Designing a minibinder for a DUF309 protein

The target is a DUF309 domain-containing protein from Cohnella.

Target sequence: MTLTITPYPEALVDYLAEYYGSRDFFECHEIMEHHWKEEKGSRYEECWLVLIRIAVFQYHARRGNGEGAFKLLHKAAREIDPDRMNEIGLNGLMLKAQLDSLKRRWVDPSGVAYEELDIPVRNQDLLKLAQERCFLRGWKWGTPLEELDISIIDRHLLRDRTEVIEERERSAKRKAERQGEEKEEGL

Starting binder, the first template: MEMTPEERREYLKRLIRELVARIRAAGGGPEAEALAAELKAAIDEYIDIPSPSDLPFEYFLADYQ

Computed backbone of the complex, before any changes:
């Protein structure tokens, strides 16, 4: 008997929709981290953690932080359990193979190499749920990264600070016409 | 002699690069396999050392605690 996680958690559907739709990897990690904290000790805890690490290594690699991306990629590859990934509706063997392939190519901790990583969804009901969620939010499923608005890649920089400050930056942006704020995107 | 975490991290980065170069030069066989085992161990240790690049997401990494 093969175990499956049904009904699929809303966080998993939301994660996949963001991953393939907006390609906002910081948001992917926010979604799954919240879920993971609620799921400490559960059968699938390590699946959620691996998905978090996948999102975060791509976030760092895309922004040129190779050292952080290296550690998270290698941890994800070391810790993935393909059978548990199958139970949550993904293709665990294919995902592990892709992680293993990346980790063999990325052996220099100082290097930066961003490559698209596919998170293969095996279960057709999960895929449909994630695609429908993606489309309801106005995103195309599987948009190539070179077609994305570059502001998505950098959108969350301000959240990396201890300052409160994104709301204040938005307020300053609404005043930008009055002042012509040069930093309104950091470009 | 005991290294700080920062010194250990930098040492392991150098060791990893050296091992990669030596594996490439060996071209296969028992020497390359032994070096690959050393490389795996070095990477496994390196990825468990906390670093400044982890700080923005330290709450993910609370299990270091």
């Amino acid at each position: 008997m093969t175990l499956t996680i049904t009904p699929y958690p809303e966080a998993l559907v939301d994660y996949l929709a963001e991953y393939y739709g907006s390609r906002d990897f910081f948001e992917c990690h926010e979604i799954m981290e919240h879920h993971w904290k609620e799921e400490k000790g559960s059968r699938y805890e390590e699946c959620w953690l691996v998905l978090i690490r996948i999102a975060v290594f791509q976030y760092h690699a895309r922004r040129g932080n190779g050292e952080g991306a290296f550690k998270l990629l290698h941890k994800a590859a070391r810790e993935i359990d393909p059978d548990r990934m199958n139970e949550i509706g993904l293709n665990g063997l294919m995902l592990k193979a892709q992680l293993d392939s990346l980790k063999r190519r990325w052996v220099d901790p100082s290097g930066v190499a961003y490559e698209e990583l596919d998170i293969p969804v095996r279960n057709q009901d999960l895929l449909k749920l994630a695609q429908e969620r993606c489309f309801l939010r106005g995103w195309k499923w599987g948009t190539p990264l070179e077609e994305l608005d570059i502001s998505i890649i950098d959108r969350h920089l301000l959240r990396d600070r201890t300052e409160v400050i994104e709301e204040r930056e938005r307020s300053a942006k609404r005043k930008a016409e009055r002042q012509g704020e040069e930093k309104e995107e950091g470009l | 002699m005991e290294m700080t975490p920062e010194e250990r991290r930098e040492y392991l980065k150098r060791l990893i690069r050296e091992l990669v170069a030596r594996i490439r030069a060996a071209g296969g066989g028992p020497e390359a396999e032994a070096l690959a085992a050393e490389l795996k161990a070095a990477i496994d240790e390196y990825i468990d050392i906390p670093s400044p690049s982890d700080l923005p997401f330290e709450y993910f990494l609370a299990d270091y605690q």

All structures and effects here are model predictions, not measurements, and real binding may differ.

What does I16Q+I47V+D48V do? Ile16, in the binder's first helix, rests on target Pro109. In its second helix, Ile47 lies against target Phe70, Lys71, His74, Lys75 and Arg78, and Asp48 pairs with that arginine.

Result: The variant is expected to be a much weaker binder and has no reliable pose. Lost packing or lost charge could be responsible.

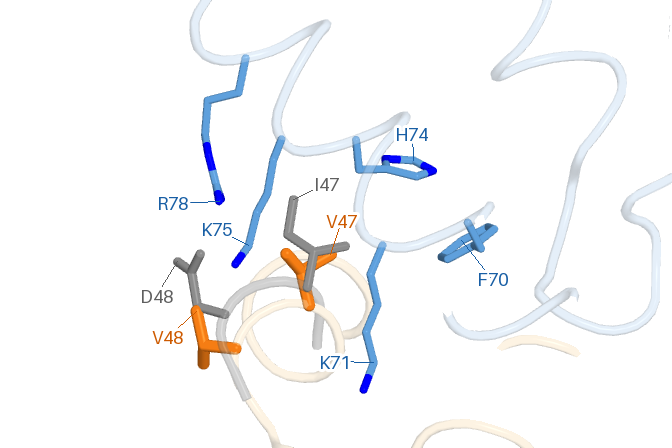
I47V and D48V near target Lys71, Lys75 and Arg78, with old side chains gray, new ones orange and target residues blue. In every panel, a dashed line is a polar contact in that particular model; a bond that most other predictions lack is treated as absent in the text.

What about I16W alone, which enlarges the side chain on target Pro109?

Result: Affinity is expected to fall sharply, and the model cannot place the binder with confidence. Tryptophan is still hydrophobic, so its bulk is the likely problem.

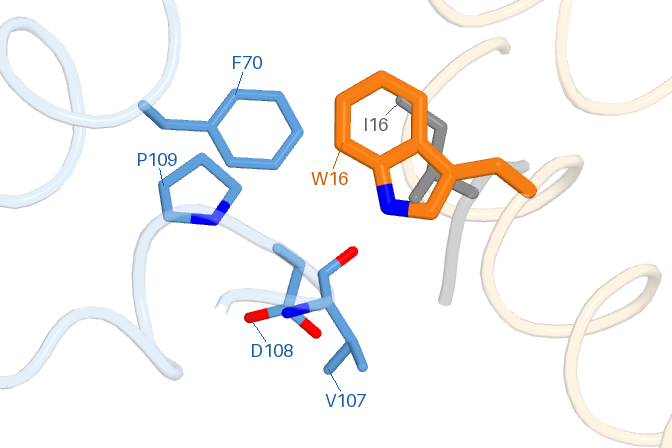
I16W beside target Val107, Asp108 and Pro109.

How does Y46F+F60P+L61N compare? Second-helix Tyr46 contacts target Phe70, Lys71 and Pro109. In the binder's tail loop, Phe60 sits on target His29 and Val56, while Leu61 has no steady partner.

Result: This is expected to enhance affinity and becomes the template. The pose shifts, with Phe46 against target Glu67, Phe70 and Pro109. Pro60 makes no lasting contact, and Asn61 grazes target Arg168 and Ser171. Dropping a hydroxyl may suit the largely nonpolar site, but no mutation can be credited individually.

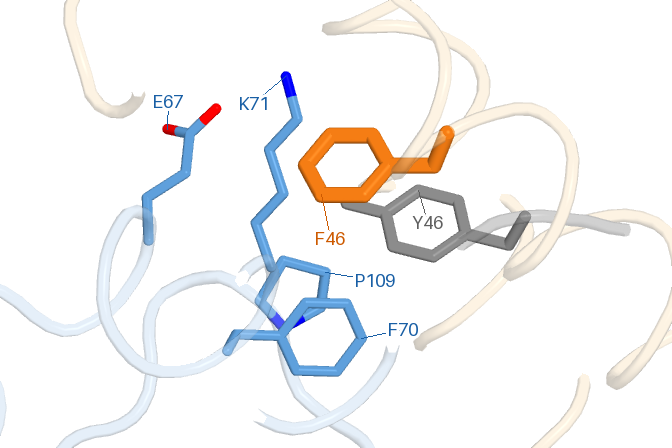
Y46F among target Glu67, Phe70, Lys71 and Pro109.

What follows from L39F+I47Q+S51T? Second-helix Leu39 has no steady target contact, Ile47 covers the target helix from Phe70 to Arg78, and Ser51 in the tail brushes target Lys71.

Result: A large loss of affinity is expected, with no dependable pose. Polar glutamine may replace the isoleucine's packing poorly, though the other mutations could contribute.

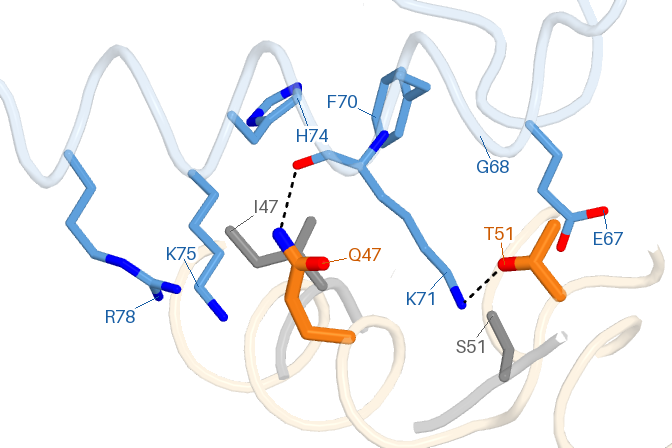
I47Q and S51T near target Phe70, Lys71 and His74.

How does R9P+E58D fare? First-helix Arg9 forms a salt bridge with target Glu67, and Glu58 in the tail has no regular partner.

Result: Expected affinity is about the same, and the template stays. The pose shifts and neither new residue holds a contact, suggesting that the Arg9 bridge is dispensable.

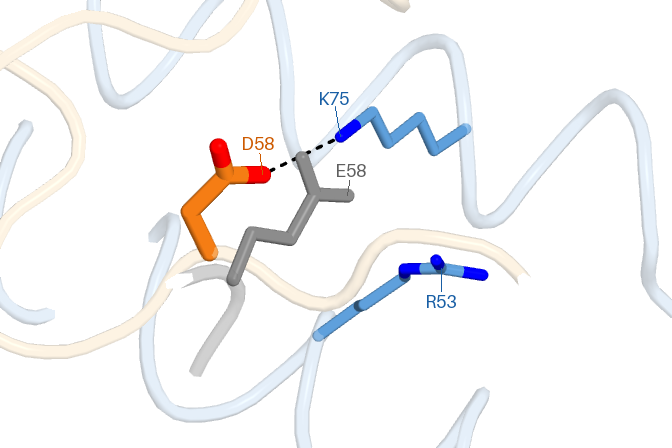
E58D with target Arg53 and Lys75.

What happens with D44E, which lengthens a second-helix acid paired with target Arg78?

Result: The variant is expected to be a stronger binder and is carried forward. Glu44 keeps the salt bridge, and its longer reach may let the helices settle better. Binder Arg9 now packs against target Glu67, and Ile16 moves from target Pro109 to Asp108. Binder Glu10 also approaches the like-charged Glu67.

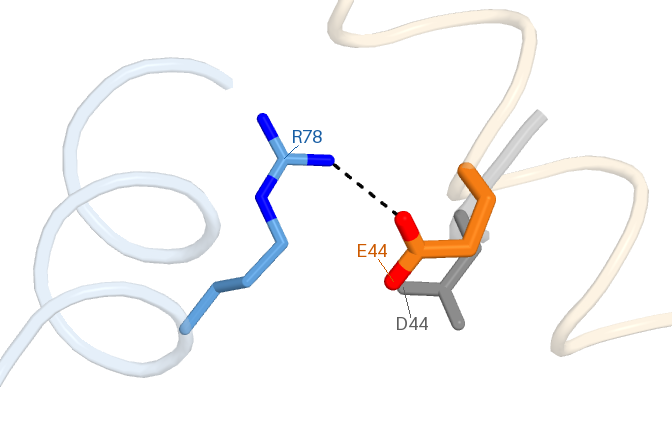
D44E beside target Arg78.

What is the effect of F46Y+D48L+S53L? Binder Phe46 lies on target Glu67, Phe70 and Pro109, Asp48 pairs with target Arg78, and the backbone of Ser53 in the tail hydrogen-bonds to target Asn65.

Result: The mutations are expected to reduce affinity greatly, and no trustworthy pose emerges. Tyr46 was compatible with the starting complex, so suspicion falls more on the leucines, one of which removes an acid from a basic patch.

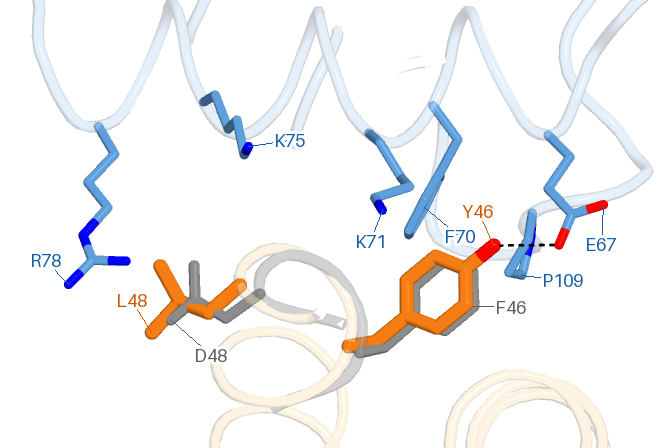
F46Y and D48L near target Phe70, Arg78 and Pro109.

How does the tail respond to L55K+F57D+Y64L? Binder Leu55 and Phe57 lightly touch target His60 and Tyr59, respectively, and Tyr64 rests on target Glu33.

Result: Much weaker binding is expected. In a shifted pose, Lys55 and Leu64 have no steady contacts and Asp57 skims target Arg63. Binder Arg17 gains a salt bridge to target Asp108 as Ile16 leaves it. The new charges may unsettle the tail, or the tyrosine's packing may be missed.

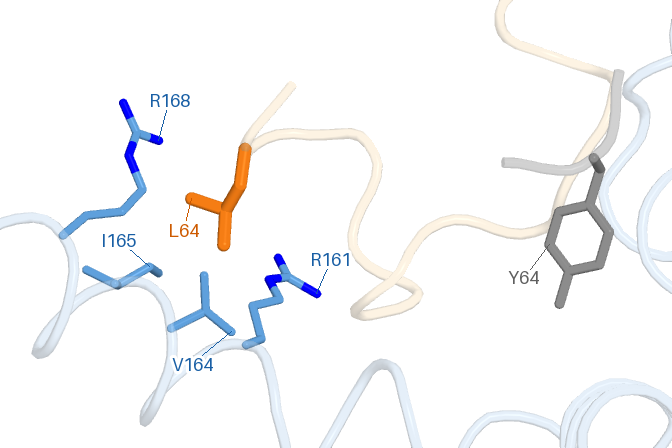
Y64L near target Arg161, Val164 and Arg168, with the old binder overlaid on the new pose.

What does I16N+R17K do in the first helix? Ile16 packs against target Asp108, and Arg17 just reaches target Asp108 and Ser110.

Result: Expected affinity drops steeply, and the placement is uncertain. Glutamine, tryptophan and asparagine at position 16 have all accompanied this outcome, suggesting a need for a medium-sized hydrophobic residue, although only tryptophan was tried alone.

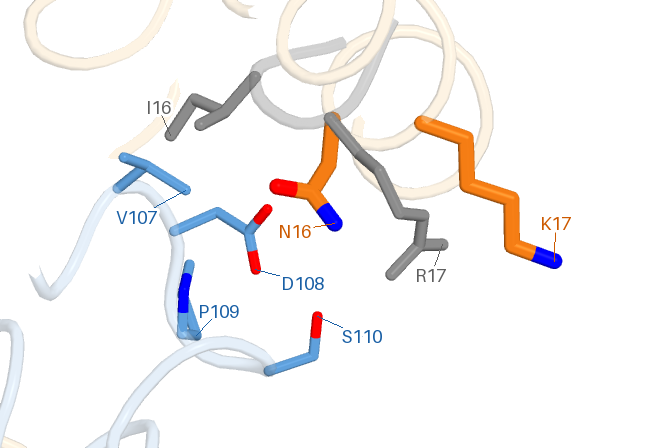
I16N and R17K near target Asp108, Pro109 and Ser110, overlaid on the earlier design's pose.

What about L55Y, at a tail position that brushes target His60?

Result: Affinity is expected to be essentially unchanged, so the template keeps Leu55. The tyrosine touches His60 just as lightly, apparently adding no useful packing.

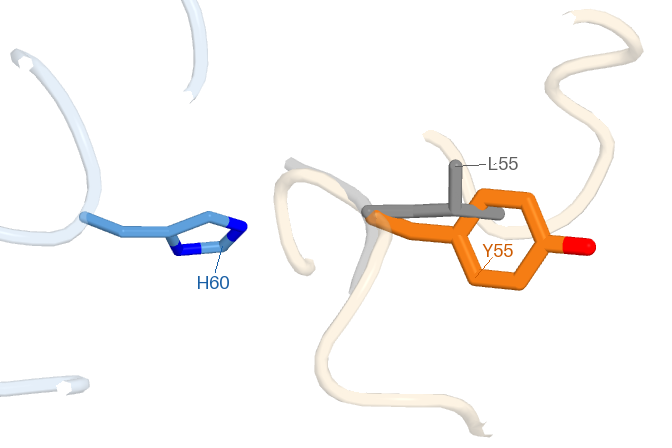
L55Y beside target His60.

How does F46M+I47Y+P56L compare? Binder Phe46 contacts target Glu67, Phe70 and Pro109, and Ile47 lies along target Lys71, His74, Lys75 and Arg78. Pro56 in the tail nestles against target Phe26, His29, Val56 and Tyr59.

Result: This is expected to be a far weaker binder, with no convincing pose. The replacements are all largely hydrophobic, so shape probably matters at one or more of these sites.

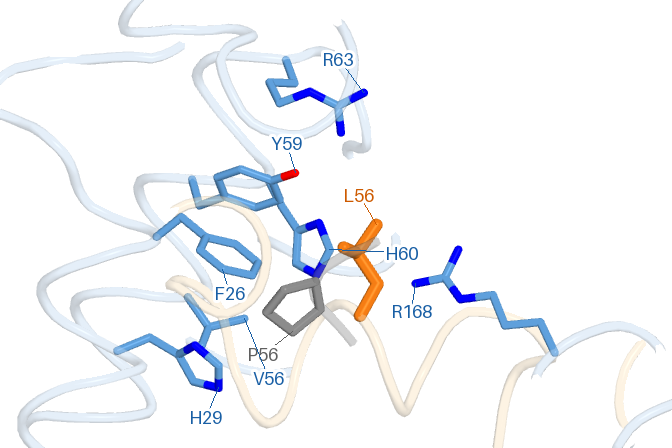
P56L near target Phe26, His29, Val56 and Tyr59, overlaid on the earlier design's pose.

What follows from I47M+P56K+Y59F? Binder Ile47 and Pro56 occupy the sites just described, while Tyr59 in the binder's tail packs on target His29 and Glu30 and hydrogen-bonds to the latter.

Result: A major reduction in affinity is expected. As the pose shifts, Met47 keeps target Lys71, His74 and Lys75 but not Arg78, which also loses its bridge to binder Asp48. Lys56 and Phe59 make no steady contacts. A flexible, charged lysine probably cannot replace proline on an aromatic patch, though any of the mutations could matter.

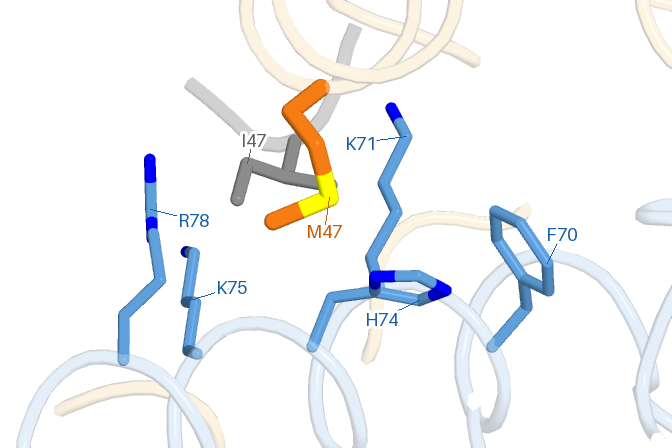
I47M near target Lys71, His74, Lys75 and Arg78.

What is the effect of E44M+I49M+D54Q? Binder Glu44 pairs with target Arg78, and the backbone of Ile49, just past the second helix, bonds to target Lys71. Asp54 in the tail forms a salt bridge with that lysine and a backbone hydrogen bond to target His60.

Result: The variant is expected to bind much more weakly. Met49 keeps the backbone bond, but Met44 and Gln54 lose their partners in a shifted pose. A new bridge from binder Arg17 to target Asp108 does not compensate. Removing acids that face a basic helix is the likely cost.

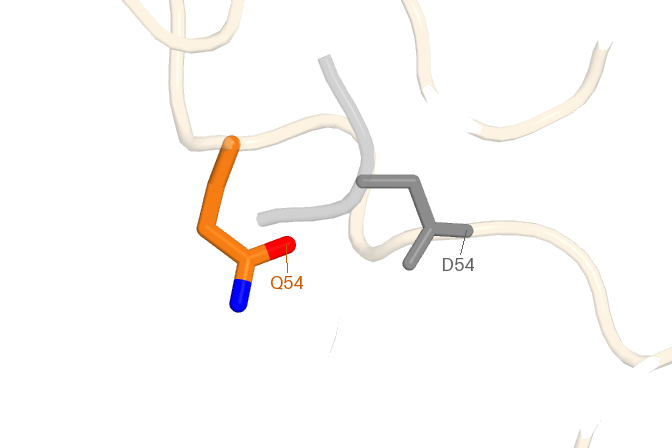
D54Q, with the old binder overlaid on the new pose and no target residue near enough to draw.

How does L55Y+F57G fare? In the tail, Leu55 and Phe57 make only glancing contact with target His60 and Tyr59, respectively.

Result: The pair is expected to enhance affinity and becomes the template. The pose shifts, the Tyr55 backbone hydrogen-bonds to target His60, and binder Ser53 gains a hydrogen bond to target Asn65. Gly57 grazes target Phe26 and Tyr59. Since L55Y alone was neutral, the glycine appears necessary, alone or with the tyrosine, perhaps because it lets the tail bend into place.

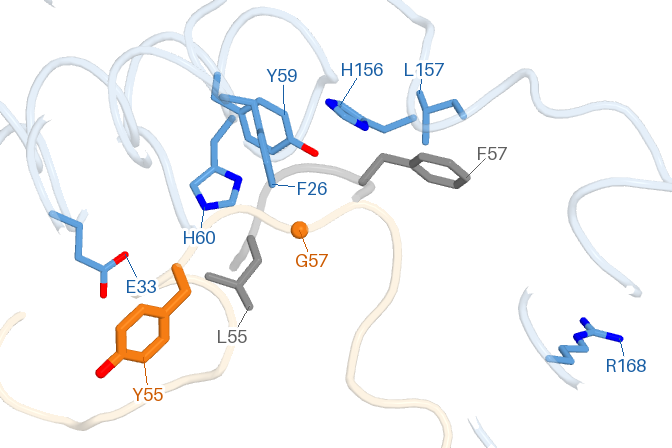
F57G and L55Y near target Phe26, Tyr59 and His60.

What happens with K13R+G57V? First-helix Lys13 packs on target Glu67 and Pro109 and forms a salt bridge with the glutamate. Binder Gly57 skims target Phe26 and Tyr59.

Result: Expected affinity is far lower. Arg13 keeps the bridge but loses the packing, and Val57 meets target Arg161 in a shifted pose. Binder Ser53 loses its hydrogen bonds to target His60 and Asn65. Branched valine may restrict the tail, though the arginine could share responsibility.

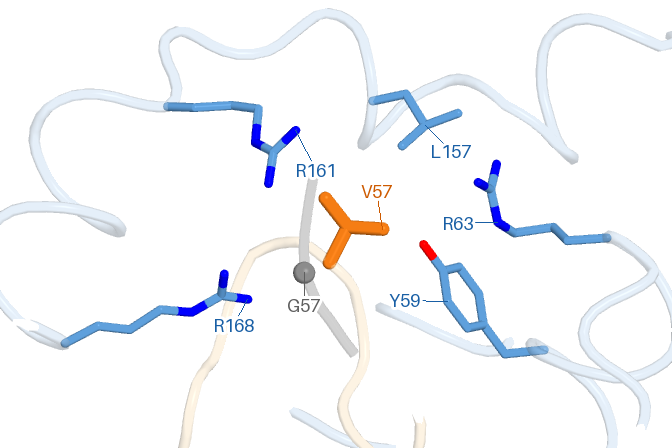
G57V near target Tyr59, Leu157 and Arg161, with the old binder overlaid on the new pose.

What does I47V+D48N+D54Q do? Binder Ile47 spans the target helix from Lys71 to Arg78, while Asp48 pairs with target Arg78 and Asp54 with target Lys71.

Result: The changes are expected to reduce affinity severely, and the binder takes a different pose. Val47 reaches only target His74 and Lys75, Asn48 hardly meets Arg78, and Gln54 has no steady partner. Neutral amides cannot form salt bridges, which probably compounds the reduced packing.

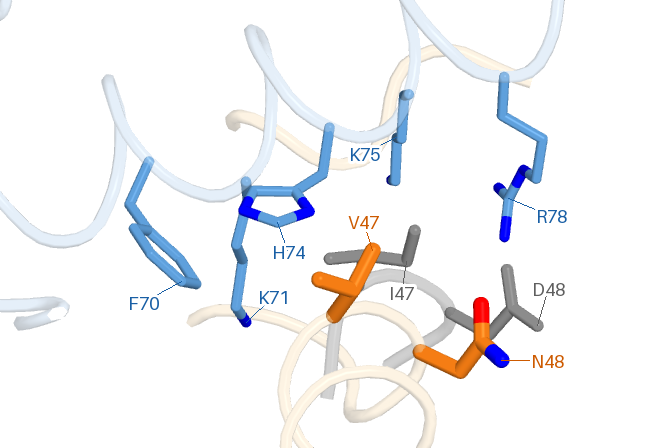
I47V and D48N near target His74, Lys75 and Arg78.

How does R17Y+D48T+Y59Q compare? Binder Arg17 brushes target Asp108 and Ser110, Asp48 bridges to target Arg78, and binder Tyr59 now just touches target Val164.

Result: A much weaker binder is expected. Tyr17 grazes target Asp108, while Thr48 and Gln59 hold no contacts. The pose shifts, breaking the bonds from binder Ser53 to target Asn65 and from Tyr55 to target His60. Every variant lacking Asp48 has fared poorly, suggesting that its charge matters, though it was never changed alone.

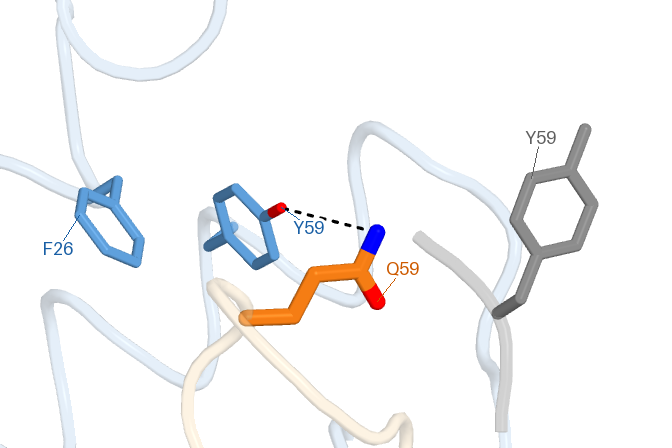
Y59Q near target Phe26 and Tyr59, with the old binder overlaid on the new pose.

The best design carries D44E+Y46F+L55Y+F57G+F60P+L61N. It has a confidently predicted interface and is expected to be a much stronger binder than the starting design.

Final sequence: MEMTPEERREYLKRLIRELVARIRAAGGGPEAEALAAELKAAIEEFIDIPSPSDYPGEYPNADYQ

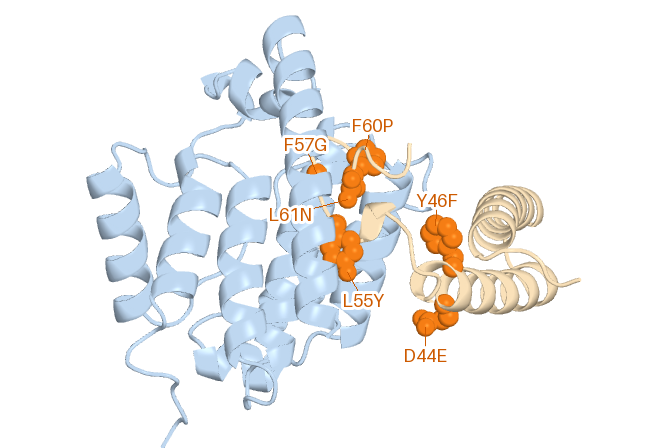
The final complex, with the target pale blue, the binder pale orange and side chains that differ from the start as orange spheres.

The predictions favor a binder that meets the target's basic helix with both hydrophobic packing and negative charge. Binder Ile43, Phe46 and Ile47 cover the surface around target Phe70 and His74, Glu44 and Asp48 pair with target Arg78, and Asp54 pairs with target Lys71. In the first helix, the favored arrangement has Lys13 at target Glu67 and Pro109, with medium-sized hydrophobic residues, Ile16 and Val20, against the target loop at Asp108 and Val107.

In the tail, the predictions favor Pro56 on target Phe26, His29 and Tyr59, a flexible Gly57, and hydrogen bonds from Ser53 and Tyr55 to the target's His60 and Asn65 region. They disfavor a bulky or polar residue at binder position 16, replacing Ile47 or Pro56, and neutralizing the acids at 44, 48 and 54. Apart from I16W, these cautions rest on combined mutations, so each position's share remains uncertain.